Target, nicotianamine synthase from a Bacillota bacterium: MLITALTQKIEWLANQSRLFYPMVALYYKNMIKREVKLAELKPGDNVLCIGGGPCPYTAIMLHQLTGASVTVVDNNEECVQQSADLIRRMGLEDAIRIVCGEGEEMDCAGFTVIHLALQVSPKGKVLKNLLARAGNGVKILVRLPKELMNGLYCPLESCPLPCCKCIKHSFFTNVGNTALYIKGGAVW

Starting minibinder, 63 residues: MRKLTLAEMRAKFRRALRERAEVTEEQLDFNEKLAEKVYRRLGGLTEEQVEALAEAFAIIMNQ

Here is the predicted structure of the unmutated complex.
């Protein structure tokens, strides 16, 4: 097995994607702004992003819009390597930390906001584990796919912690909604 | 490497995005127009660059 050849292919793909990332991200910036407003994110927040992928667009934009510190956890080592390299090359490593691991097993002490990417699954299990371990008042943002709108039922509506607010996103992203959960917070 | 014509870029981008994400025809049309803006700003794109562009769209679209 040619480990060197695999590493070169991963690095080449990451570099090519990074050439286009800023151009594409301009069209998706409004979704992040709406999530910032939904959770009332502030510079003092410490954000955990679960499921950042090889190009952690959400973490980068959250930091750039708010000044908040961000930790990204992903269980895919290749994604962790690619995203950490991107963060370093952008000069953001003092503000954005990339960790390989399972998001539901992360120590939640010290995070004020938790953001679950669209591809995190199963969302109900992950959310329940986070709520059991997070401090009171922690805000959890959950991205949901569009197909849930057709059923009118969020899988998280049977969760013991009711959704505080929900926003709908535009048609061009595959994120249909973002739901806000606040541990110990009011329901909507 | 040879730069694609606009028609070749459009066809390649749509195929590459479908391979990487579940997309509606409306989403394909919208993102193809954005890809065309990138194509024009850079003075054309090679096949490999179109693949990378489609990957960037799929990543951001599904994140």
């Amino acid at each position: 097995m040619l480990i060197t050849a695999l590493t070169q292919k991963i690095e080449w793909l990451a570099n090519q994607s990074r050439l286009f990332y800023p151009m594409v991200a301009l069209y998706y910036k409004n979704m992040i702004k709406r999530e910032v407003k939904l959770a009332e994110l502030k510079p003092g927040d410490n954000v955990l992003c679960i499921g950042g992928g090889p190009c952690p667009y959400t973490a980068i934009m959250l930091h750039q819009l708010t000044g908040a510190s961000v930790t990204v956890v992903d269980n895919n080592e290749e994604c962790v390597q690619q995203s950490a390299d991107l963060i370093r090359r952008m000069g953001l490593e003092d503000a954005i930390r990339i960790v390989c691991g399972e998001g539901e097993e992360m120590d939640c002490a010290g995070f004020t906001v938790i953001h679950l990417a669209l591809q995190v699954s199963p969302k109900g299990k992950v959310l329940k584990n986070l709520l059991a371990r997070a401090g009171n008042g922690v805000k959890i943002l959950v991205r949901l796919p569009k197909e849930l709108m057709n059923g009118l039922y969020c899988p998280l509506e049977s969760c013991p912690l009711p959704c505080c607010k929900c926003i709908k996103h535009s048609f061009f992203t595959n994120v249909g909604n973002t739901a806000l959960y606040i541990k110990g917070g009011a329901v909507w | 490497m040879r730069k694609l014509t606009l028609a070749e870029m459009r066809a390649k981008f749509r195929r590459a995005l479908r391979e990487r994400a579940e997309v509606t025809e409306e989403q394909l049309d919208f993102n193809e127009k954005l890809a065309e803006k990138v194509y024009r700003r850079l003075g054309g794109l090679t096949e490999e660059q179109v693949e990378a562009l489609a990957e960037a769209f799929a990543i951001i679209m599904n994140q």

The target site combines a largely hydrophobic helical face, including F20, M23, Y27 and Y28, with loops around P54 and F171 to N174. The binder meets it mainly through helices 2 and 3 and its C-terminus. All structures and binding outcomes here are computed, not measured.

Binder F30, in helix 2, touches target F171 and F172, while I60, in helix 3, touches target Y21, V24, Y28 and Y57. Is predicted binding increased, decreased or unchanged by F30->Y and I60->A?

Increased, and both swaps are carried forward. Tyrosine keeps its aromatic partners and adds target Y27, while alanine retains target Y28 and Y57. Broader ring contact or less crowding could explain the gain.

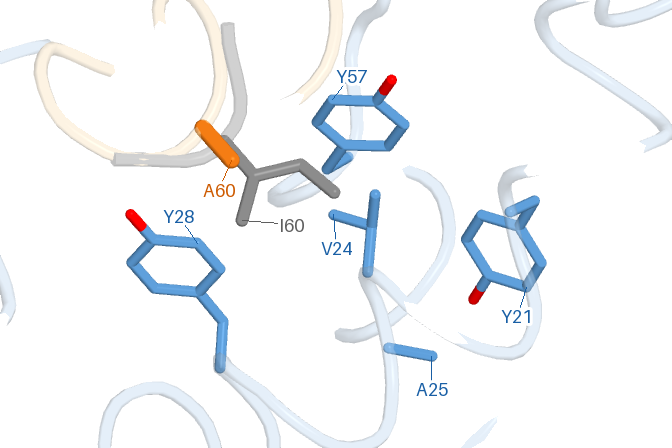
I60->A near target Y21, V24, Y28 and Y57, with the old side chain gray, the new one orange and target residues blue. Dashes in these pictures mark polar contacts in a single prediction; a bond that most other predictions lack is treated as absent in the text.

Binder Y30 lies against target Y27, F171 and F172, and N62, ending helix 3, hydrogen-bonds to target Q119 and N174. Does the Y30->H, N62->I variant lose predicted affinity relative to the best design so far?

Yes, a great deal, so it is dropped. No reliable bound arrangement emerges, leaving no contacts to explain the loss.

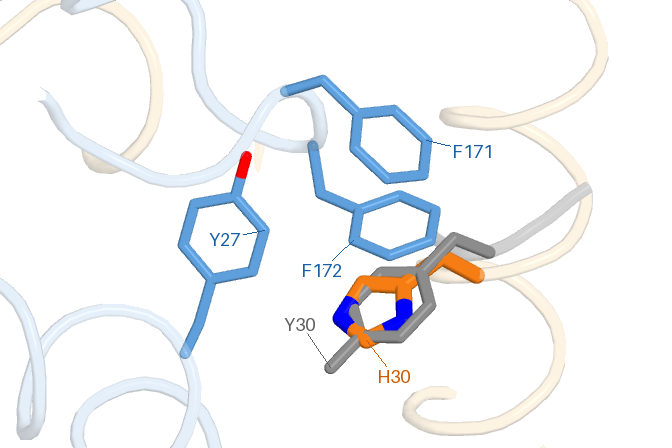
Y30->H near target Y27, F171 and F172.

In binder helix 3, A56 grazes target V24 and Y57, and I59 contacts target P54, C55 and Y57. With A56->R and I59->S, does the modelled binder hold on any differently?

Yes, it loses hold, and neither swap stays. Arginine hydrogen-bonds to target S17 and Q82, but serine only brushes target P54. The new polar bonds may not repay the lost hydrophobic contact.

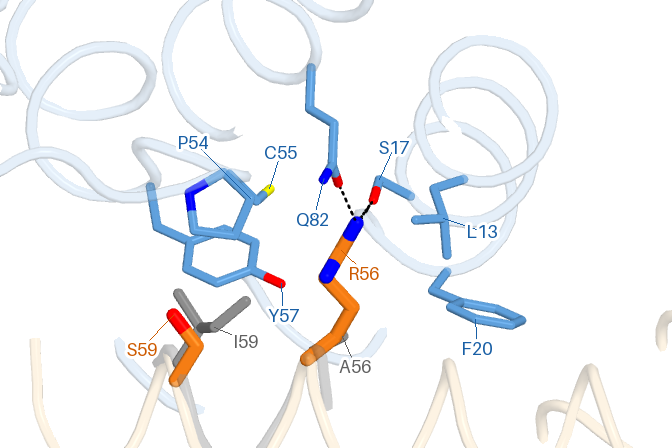
A56->R and I59->S near target S17, P54, C55, Y57 and Q82.

Binder loop residue E22 bonds through its backbone to target N174. In helix 2, E32 has no steady partner and V38 touches target F20 and M23. How would you classify the effect of E22->P, E32->T and V38->A?

Predicted binding increases, and all three are kept. Proline preserves the backbone bond, threonine stays unengaged, and alanine skims target M23. Binder L42 and A52 gain contact with target F20, so a smaller residue at 38 may let its neighbours settle, though no swap is isolated.

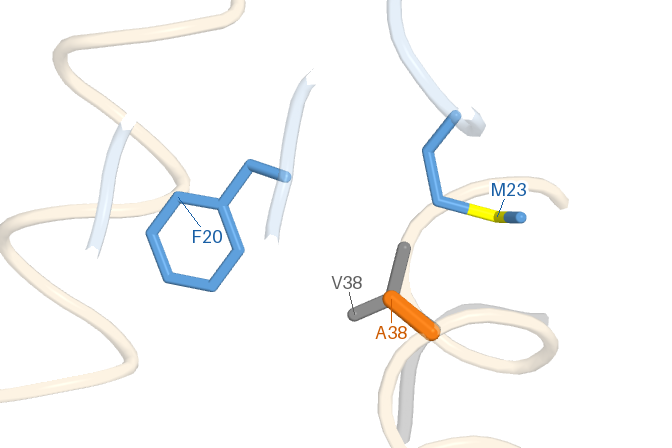
V38->A near target F20 and M23.

In binder helix 2, N31 now rests against target Y27 and L42 against target F20. Do N31->L and L42->P cost affinity?

Yes, predicted affinity falls sharply, and both are discarded. Leucine still meets target Y27, but proline has no lasting contact, and binder Y30 and L34 let go of target Y27. Proline, lacking a backbone NH, may distort the helix.

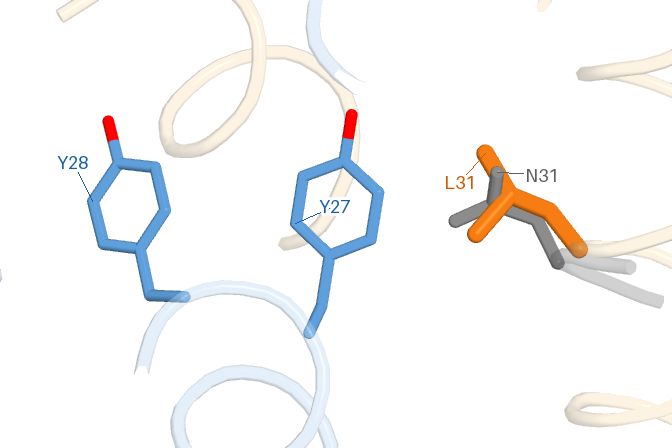
N31->L near target Y27 and Y28.

In binder helix 3, F57 touches target M23 and V24, and I59 touches target P54 and C55. Do F57->I and I59->V change the binder's grip?

Yes, it is predicted to hold on far better, and both join the best design so far. I57 only brushes target Y28, while V59 keeps both partners. Hydrogen bonds appear from binder Q27 and Y30 to the backbones of target T173 and Y27, respectively, and from binder N31 to target Y28. Trimming helix 3 plausibly lets helix 2 seat better.

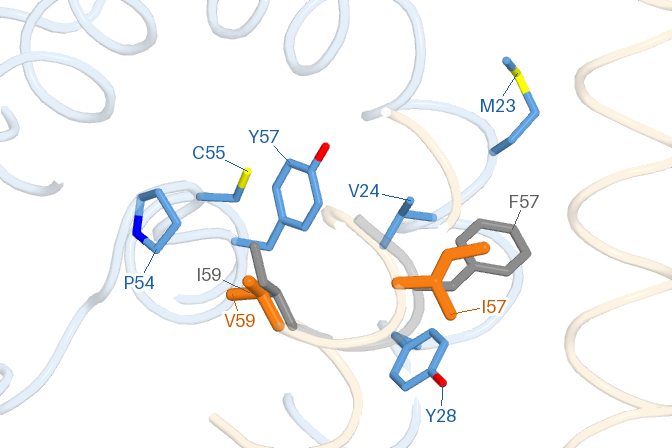
F57->I and I59->V near target M23, V24, Y28, P54 and C55.

Binder A56 touches target Y57, M61 bonds through its backbone to target T173 and N174, and terminal Q63 has hydrogen bonds that include target G52, C55 and T58. Do A56->L, M61->Q and Q63->E raise, lower or preserve predicted binding?

They lower it greatly and are dropped. Leucine reaches target S17, F20 and C55, and Q61 bonds to target Y28, but E63 loses the bonds to target G52 and C55. Glutamate cannot donate hydrogen bonds as glutamine does, which may matter beside backbone carbonyls.

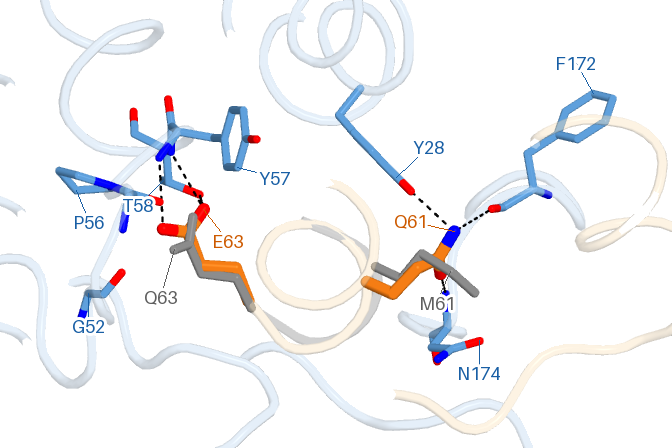
Q63->E and M61->Q near target Y28, G52, C55, T58 and N174.

Along binder helix 2, E26 touches target F171, L34 nestles among target M23, V24, Y27 and Y28, and R41 touches target M23. Does the E26->I, L34->R, R41->K variant lose affinity?

Yes, the predicted loss is large, so this step is set aside. I26 still meets target F171, but R34 keeps only target Y27 and K41 disengages. Placing a charge in the hydrophobic patch around position 34 is a likely cost.

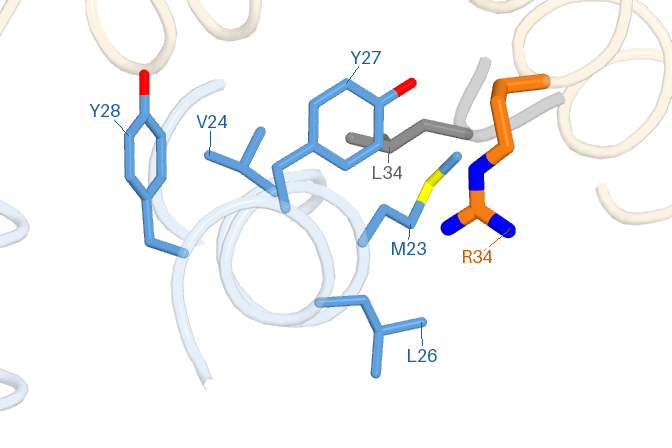
L34->R near target M23, V24, Y27 and Y28.

Binder K12, in helix 1, has no steady target contact, while V59 sits against target P54 and C55. If we swap in K12->E and V59->I, does the binder hold on any differently?

Yes, its predicted hold is much weaker, and neither stays. Isoleucine adds target Y57, yet binder L34 loses target V24 and Y28. One extra carbon may shift the fit, although the charge reversal at 12 could also contribute.

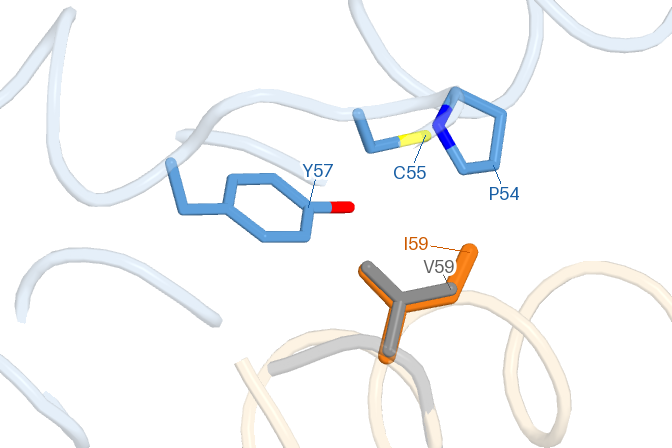
V59->I near target P54, C55 and Y57.

Binder E26 leans on target F171, and L34 on target M23, V24, Y27 and Y28. Is predicted binding increased, decreased or unchanged by E26->N and L34->Q?

Decreased, by a wide margin, so both are dropped. Asparagine scarcely reaches target F171, and glutamine only grazes target M23. With the arginine result, this suggests that position 34 needs a nonpolar side chain, though both steps also alter position 26.

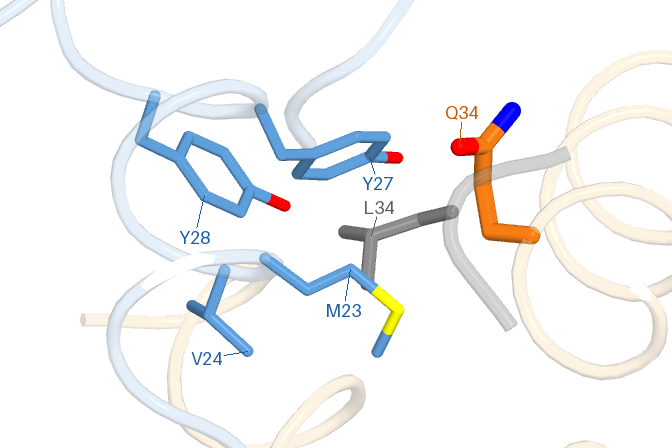
L34->Q near target M23, V24, Y27 and Y28.

Binder N31 hydrogen-bonds to target Y28, and L42 contacts target L19, F20 and M23. Is affinity lost with N31->I and L42->F?

Yes, predicted affinity drops steeply, and neither is kept. Phenylalanine retains leucine's partners, but isoleucine cannot make the side-chain bond, and binder Q27 loses target F172 and T173. The missing polar anchor or the bulkier ring could be responsible.

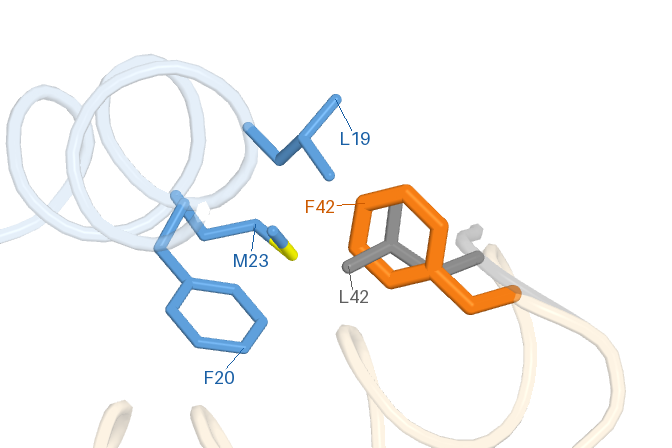
L42->F near target L19, F20 and M23.

Binder E26 touches target F171, N62 bonds to target N174, and Q63 bonds to target G52, C55 and T58, among others. Do E26->D, N62->Q and Q63->K alter the binder's hold?

Yes, the modelled hold is far poorer, and all are discarded. Aspartate keeps target F171, Q62 switches to target Y153, and lysine keeps target G52 but loses C55 and T58. The binder's C-terminus seems sensitive to side-chain length and bonding pattern.

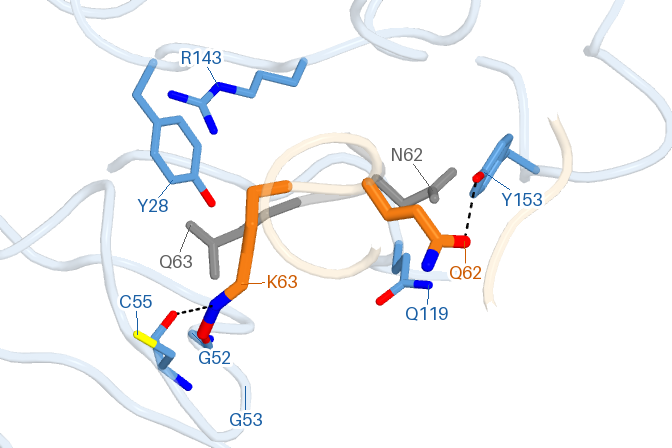
Q63->K and N62->Q near target Y28, G52, C55 and Y153.

Binder R41 lies against target M23, and A60 against target Y28. How would you classify the effect of R41->I and A60->G?

Predicted binding is greatly decreased, so neither is adopted. Both new residues make only glancing contact. Isoleucine may lack arginine's reach, while glycine removes a methyl group and may loosen helix 3.

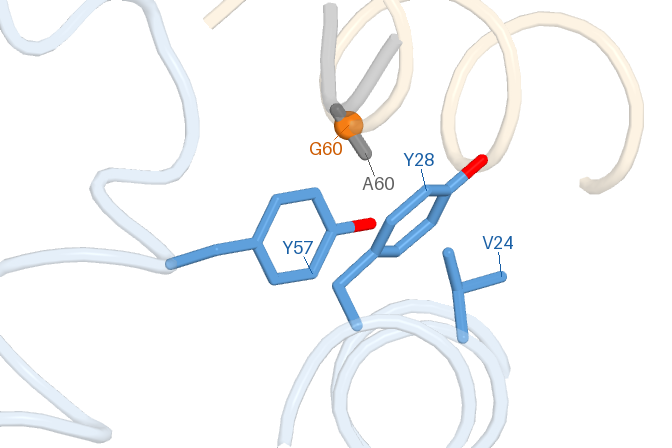
A60->G near target V24, Y28 and Y57.

Early in binder helix 3, Q49 touches target W12 and hydrogen-bonds to target Q16, while A52 meets target W12, Q16 and F20. E26, in helix 2, touches target F171. Does the E26->D, Q49->N, A52->V variant lose affinity?

Yes, a large loss is predicted, and the variant is dropped. Aspartate keeps its contact, asparagine has no steady partner, and valine retains only target W12. The shorter amide probably falls short, and valine may fit poorly where alanine sits close.

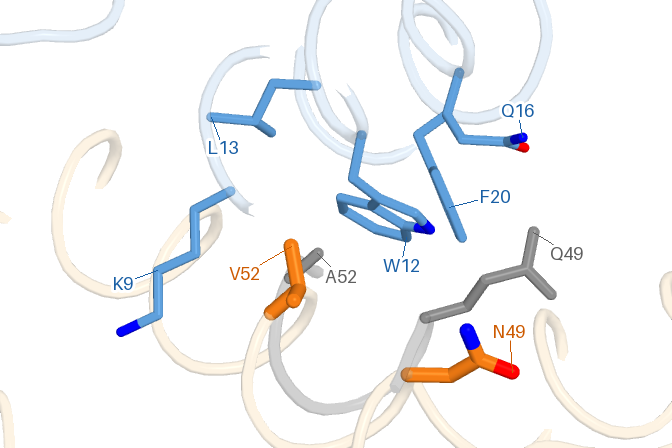
A52->V and Q49->N near target W12, Q16 and F20.

Binder V59 contacts target P54 and C55, and the backbone of M61 bonds to target T173 and N174. With V59->A and M61->A, does the binder hold on any differently?

Yes, it is predicted to hold far less well, and neither swap stays. A59 merely skims target C55, and A61 loses those backbone bonds. Alanine has the same backbone groups, so the larger side chains may help position this end of the helix.

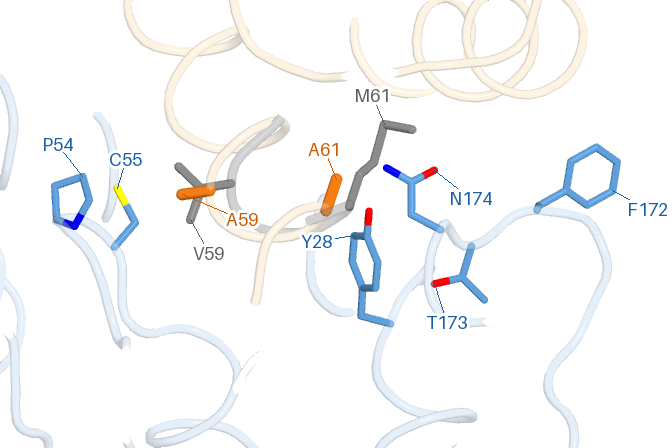
M61->A and V59->A near target P54, C55, T173 and N174.

The overall best design, predicted to bind far better than the start and with a confidently modelled interface, carries E22->P, F30->Y, E32->T, V38->A, F57->I, I59->V and I60->A: MRKLTLAEMRAKFRRALRERAPVTEEQLDYNTKLAEKAYRRLGGLTEEQVEALAEAIAVAMNQ

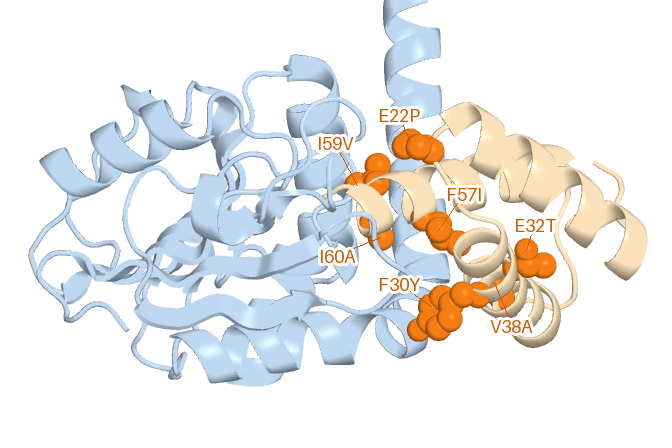
The whole final complex, with the target pale blue, the binder pale orange and side chains that differ from the start as orange spheres.

Because every step combines swaps, preferences at single positions remain inferences. On binder helix 2, the predictions favor tyrosine at 30 among target Y27, F171 and F172, leucines at 34 and 42 on the hydrophobic face, and amides at 27 and 31 to bond with the target's F171 to N174 loop and Y28. On helix 3, they favor glutamine at 49 to reach target Q16, and then compact nonpolar side chains: alanine at 52, 56 and 60, isoleucine at 57 and valine at 59. Binder M61, N62 and Q63 anchor the end through hydrogen bonds.

The predictions disfavor polar residues at binder position 34, nonpolar ones at 31, charge at 63, and proline at 42 or glycine at 60. Overall, they favor modest trimming that preserves hydrophobic contact and hydrogen bonds over bulk that adds a local contact at the expense of the wider fit.